User: A loop lysine in the CUB domain of the Drosophila melanogaster cubilin homolog is modelled between two acidic side chains of a nanobody. How does the rest of the site meet this binder?

Target: CGSEITASKGLVNITEILKVLPRPNHDCVWTIKVRQGRRIKIDFPDFQLQNNMASGSSDCRNYLLLRNGNDEDSPFLGRGKYCEDVVHEVLNTSSNKAYIKFHFASPPRFLVSFRFE

Starting nanobody: QVQLVESGGGLVQPGGSLRLSCAASGFTFDDYAMNWVRQPPGKGLEWVSGISSIGGVLTYADSVEGRFTIIRDNDKKMVYLQMTSLKTEDTAVYYCAREKRPGFISSEGTWAVEGQGTQVTVSS

Predicted starting complex, target first:
Amino acid sequence: CGSEITASKGLVNITEILKVLPRPNHDCVWTIKVRQGRRIKIDFPDFQLQNNMASGSSDCRNYLLLRNGNDEDSPFLGRGKYCEDVVHEVLNTSSNKAYIKFHFASPPRFLVSFRFE
Amino acid sequence: QVQLVESGGGLVQPGGSLRLSCAASGFTFDDYAMNWVRQPPGKGLEWVSGISSIGGVLTYADSVEGRFTIIRDNDKKMVYLQMTSLKTEDTAVYYCAREKRPGFISSEGTWAVEGQGTQVTVSS
């Protein structure tokens, strides 16, 4: 689950991916690498992770993790871990590489995608 | 052996629409990203759009973004390119192409053209 992306812009519809490949408690990882000297802009057309289906909780069972680089050791991008029901943030990497990980523990009732360019 | 058969091309006026189809066989279609590439008259191959193996990652060249939509149907082993707002610059032979490696999506040369393509001609 996940892929290596060397295209300069696109959309990752995580909701659609997980309808086909539901893998609870597994990580889906996307790495993006664009031409050297370019940066990557990421935003979130859809972001509802449904972490709090029953009551208000800070439980972060379903989350999107973003790093400024292409591996698990890279610094966080933005706040790093996102598990809110609404995110309007636009993020820019400092280099030509981005790392995006999605983790979920519950059934896929979330609406999440990210767009990069 | 890998077979990709493109269809749906034709002659259309600027501003018009076409839907291209690609029928795939001879490989595990669900494991590979698929691309549309085109060859304008007298020029080399130009990447147009890509779609991941299960349809969740979509990529487009700047020249077609907002006008073209790539679609796949893994049950039917089909890839489509819905083209709208066509311009004379879109005139080309269009090919579908499989990504060479599972798990990769690239706009650069990691895909392979296998079919004969389908001609799209946009002229007034």

Expert: Every structure and binding outcome here is computed, and none is measured. Numbering runs sequentially along each chain, without an antibody scheme. Target Lys9 forms salt bridges with binder Asp62 and Glu65. Backbone hydrogen bonds join binder Gly56 and Leu58 to target Asn13 and Leu11, and binder Gly103 and Ile105 to the target stretch from Glu4 to Thr6.

User: Binder Val57 rests against target Val12. What happens to affinity with Val57 to Met?

Expert: Predicted affinity falls sharply, and no reliable binding pose emerges. The longer side chain probably lacks room against the target strand.

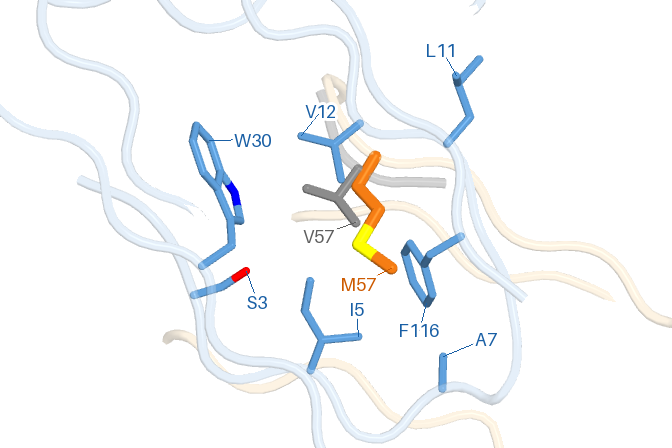
Val57 to Met, with the old side chain gray, the new one orange and target residues, including Ile5, Val12 and Trp30, blue. Each close-up shows one of several predicted models, with close polar atoms joined by dashes; the description keeps to bonds found in a majority of the models.

User: Binder Phe104 touches target Glu4. What would you expect from Phe104 to Val?

Expert: Probably stronger binding, making this design the current lead. Valine also touches Glu4, so the contacts leave the gain unexplained.

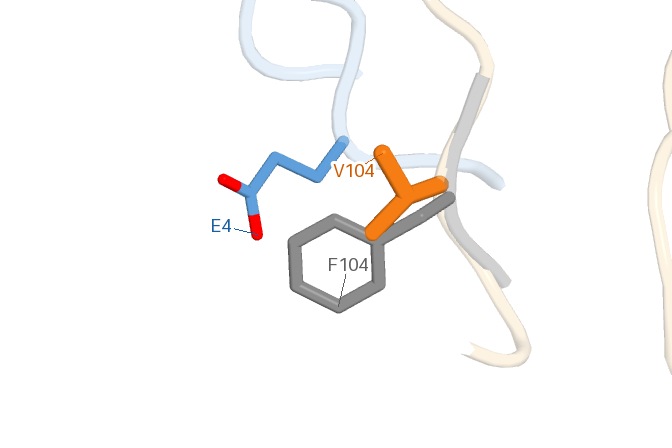
Phe104 to Val beside target Glu4.

User: Binder Leu58 pairs its backbone with target Leu11. Is Leu58 to Ala good or bad for binding?

Expert: Very bad, by prediction, and the nanobody's placement becomes uncertain. Alanine could make the same hydrogen bond, so leucine's side chain may help hold the binder strand in position.

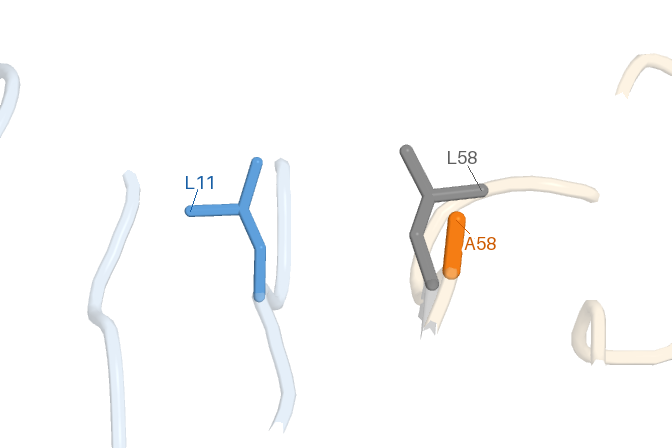
Leu58 to Ala, laid onto the earlier design's pose, beside target Leu11.

User: Binder Ser107 lies against target Ala7. Is Ser107 to Val neutral?

Expert: No, it is predicted to be highly detrimental. The complex has no dependable pose, perhaps because a branched side chain crowds this target loop.

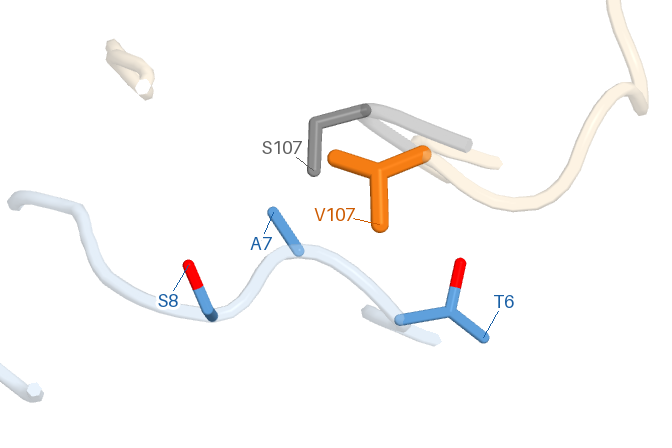
Ser107 to Val near target Thr6, Ala7 and Ser8.

User: Binder Ile54 touches target Ile17, Val20 and Leu21, while Gly56 bonds to target Asn13. Which way do Ile54 to Leu and Gly56 to Ala together push binding?

Expert: Upward in the predictions, so both join Val104 in the current lead. Leu54 contacts target Cys1 and Ile17, while Ala56 keeps the backbone bond and also reaches Ile17. This rearranged nonpolar packing may help, though neither mutation can be credited alone.

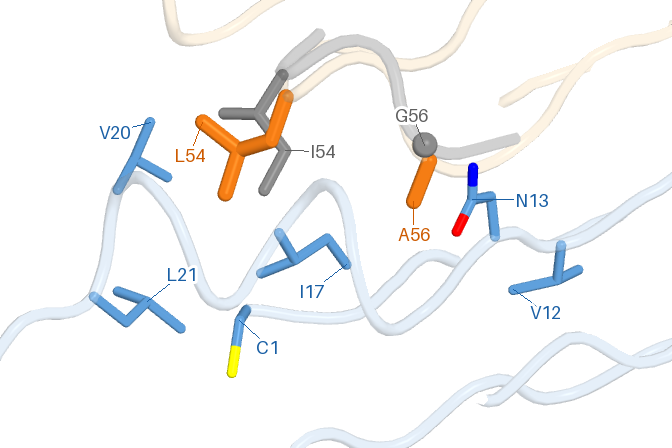
Ile54 to Leu and Gly56 to Ala near target Cys1, Asn13, Ile17, Val20 and Leu21.

User: Binder Leu54 now meets target Cys1 and Ile17, and Leu58 pairs with target Leu11. What happens with Leu54 to Ile plus Leu58 to Ile?

Expert: Computed affinity drops steeply. Ile54 loses Cys1 and only grazes Ile17, while Ile58 keeps the backbone bond. Lost packing, branching near the backbone at 58, or both could be responsible.

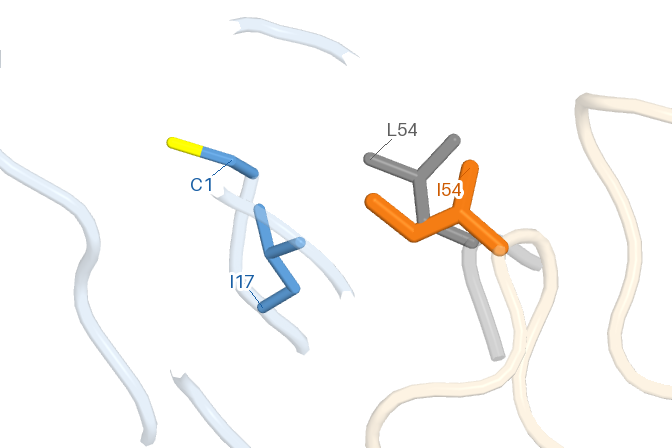
Leu54 to Ile near target Cys1 and Ile17.

User: Binder Ala56 contacts target Asn13 and Ile17, and Leu58 bonds to target Leu11. What should Ala56 to Gly with Leu58 to Ile do?

Expert: Probably weaken binding greatly. Both backbone bonds survive, but binder position 56 loses target Ile17 and Leu54 loses target Cys1. Ile58 appears in both of these poor designs, which casts suspicion on it without isolating its effect.

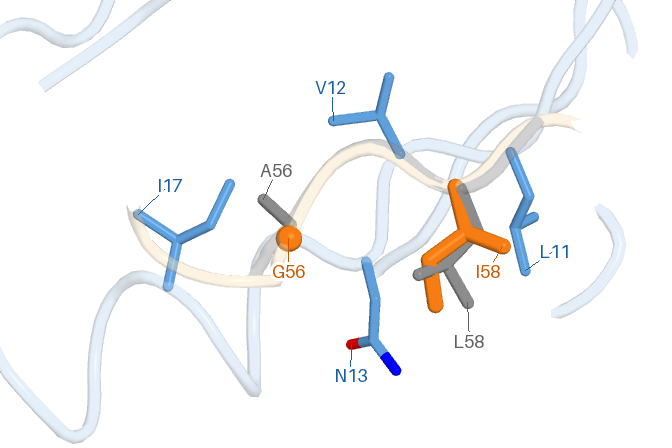
Ala56 to Gly and Leu58 to Ile near target Leu11, Asn13 and Ile17.

User: Binder Ser52 just brushes target Ser3, and Leu54 touches target Cys1 and Ile17. Good or bad: Ser52 to Gly with Leu54 to Phe?

Expert: Bad for predicted binding. Gly52 makes no lasting contact, and Phe54 meets target Cys1, Val20 and Leu21. Elsewhere, binder Val104 and Ile105 lose their packing against target Glu4 and Ile5, respectively. The larger ring or the flexible glycine may shift how the nanobody sits.

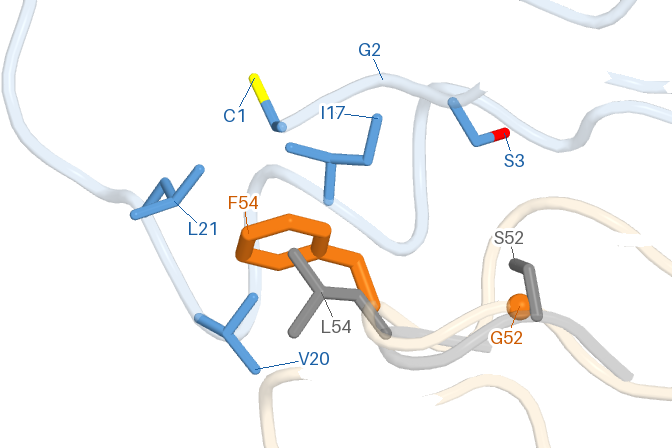
Ser52 to Gly and Leu54 to Phe near target Cys1, Ser3, Val20 and Leu21.

User: Binder Thr59 touches target Ala7, and Val104 touches target Glu4. Is Thr59 to Tyr with Val104 to Asn neutral?

Expert: No, modelled binding suffers badly, with no trustworthy pose. Tyrosine may be too bulky, or asparagine too polar, but their effects cannot be separated.

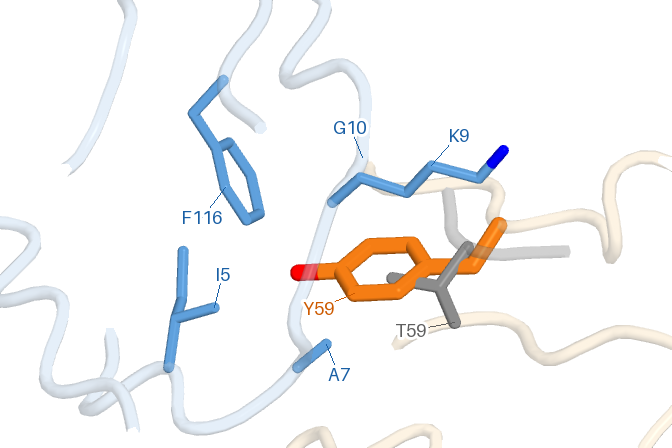
Thr59 to Tyr near target Ile5, Ala7, Lys9 and Phe116.

User: Binder Ala56 bonds to target Asn13 and leans on Ile17. In which direction does Ala56 to Ile push binding?

Expert: Upward, as computed, and this design becomes the current lead. Ile56 retains the backbone bond and lies against target Glu16 and Trp30. Its larger hydrocarbon side chain probably fills space beside the tryptophan that alanine cannot reach.

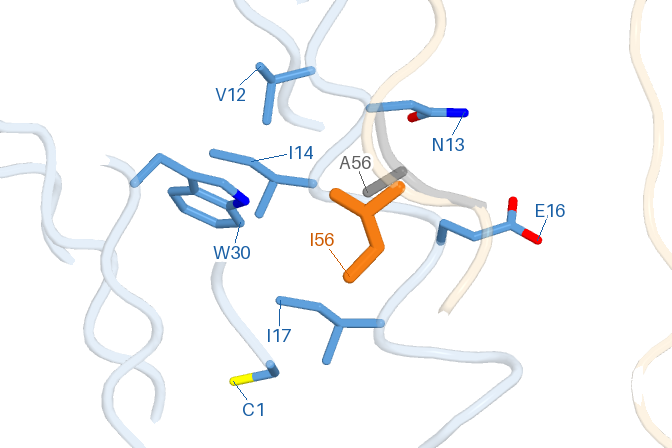
Ala56 to Ile near target Asn13, Glu16, Ile17 and Trp30.

User: Binder Ile56 has those contacts, while Ile105 bonds to the backbone of target Glu4 and Thr6 and touches Ile5. What happens with Ile56 to His plus Ile105 to Lys?

Expert: Expected affinity plunges, and the binder cannot be placed reliably. Both mutations bring polar groups to largely nonpolar contacts, so either could be at fault.

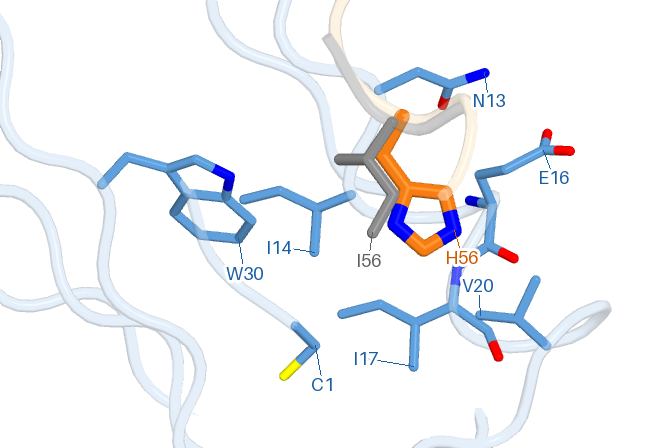
Ile56 to His, laid onto the earlier design's pose, near target Asn13, Glu16 and Trp30.

User: Given binder Ile105's contact with target Ile5, what would you expect from Ile105 to Thr alone?

Expert: Probably much weaker binding. The backbone bonds to target Glu4 and Thr6 remain, but the Ile5 contact disappears. Threonine is branched like isoleucine, yet seems too short and polar to replace it.

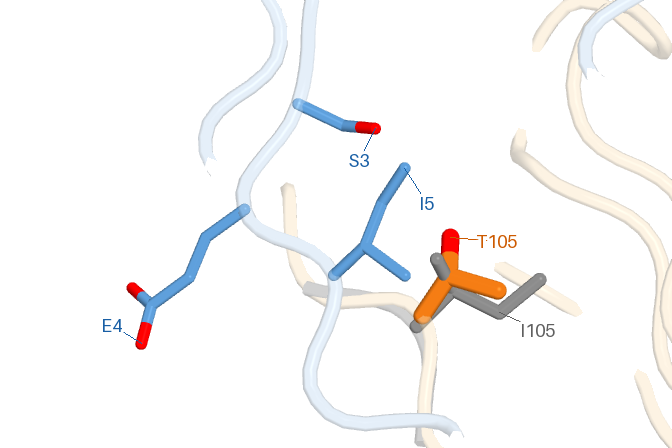
Ile105 to Thr beside target Ser3, Glu4 and Ile5.

User: Back at binder Ser107, against target Ala7, is Ser107 to Met good or bad?

Expert: Bad, the predictions say. Met107 touches target Ala7 and Ser8, while binder Ile56 trades target Glu16 for Ile17, suggesting a shifted fit. Flexible methionine may be easier to accommodate here than valine, though serine outdoes both.

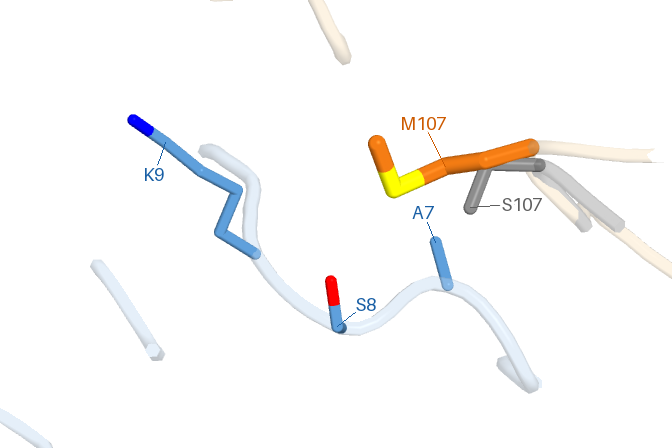
Ser107 to Met near target Ala7, Ser8 and Lys9.

User: Is Ile105 to Trp neutral, where the binder meets target Glu4, Ile5 and Thr6?

Expert: No, it is predicted to be severely detrimental. No convincing pose results, probably because the double ring is too large where the backbones run so close.

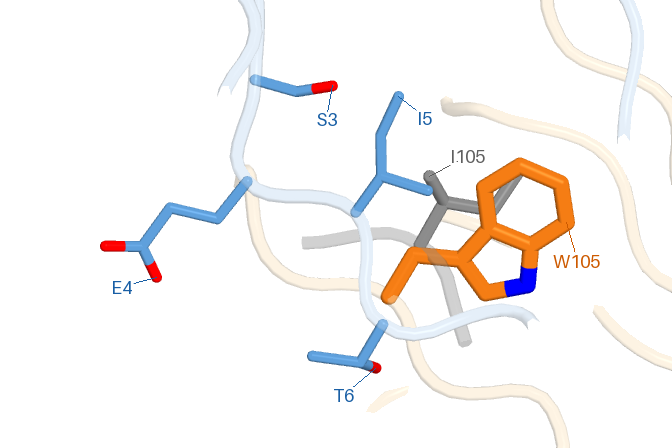
Ile105 to Trp beside target Glu4, Ile5 and Thr6.

User: At that same contact with target Ile5, which way does Ile105 to Phe push binding?

Expert: Far downward, by prediction. Phe105 keeps the backbone bonds but loses Ile5. Binder Val104 also loses target Glu4, and Ile56 swaps target Glu16 for Ile17. Hydrophobicity alone seems insufficient, as a flat ring apparently cannot fit where isoleucine does.

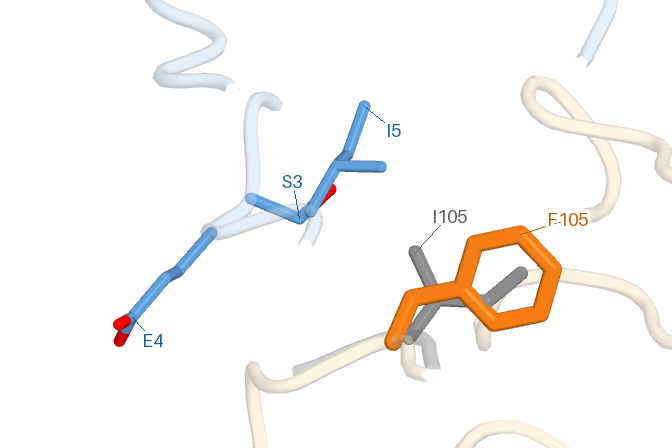
Ile105 to Phe beside target Ser3, Glu4 and Ile5.

User: Which design is best overall?

Expert: The one carrying Ile54 to Leu, Gly56 to Ile and Phe104 to Val, which is predicted to bind far better than the start.

Final nanobody: QVQLVESGGGLVQPGGSLRLSCAASGFTFDDYAMNWVRQPPGKGLEWVSGISSLGIVLTYADSVEGRFTIIRDNDKKMVYLQMTSLKTEDTAVYYCAREKRPGVISSEGTWAVEGQGTQVTVSS

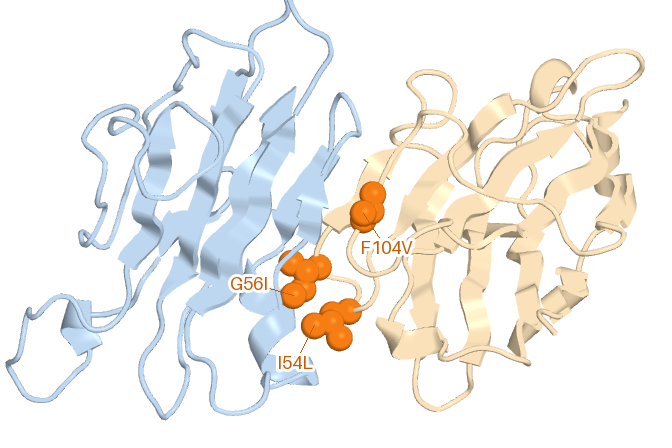
The whole final complex, with the target pale blue, the binder pale orange and side chains that differ from the start as orange spheres.

User: What does this target want from a binder?

Expert: The predictions favor backbone pairing along two stretches: binder positions 56 and 58 with target Asn13 and Leu11, and positions 103 and 105 with target Glu4 to Thr6. Acidic side chains at 62 and 65 meet target Lys9, and Ser106 hydrogen-bonds to target Thr6, though these go unvaried.

Around that framework, they favor closely fitted aliphatic side chains: Ile56 against target Glu16 and Trp30, Val57 against target Ile5 and Val12, and Ile105 against target Ile5. They also prefer leucine at 58, valine over phenylalanine at 104, and a small serine at 107. Leu54, beside target Cys1, has support only from paired mutations.

They argue against methionine at 57, alanine at 58, polar or aromatic residues at 105, and added bulk at 107. Keeping the backbone bonds does not by itself preserve predicted binding.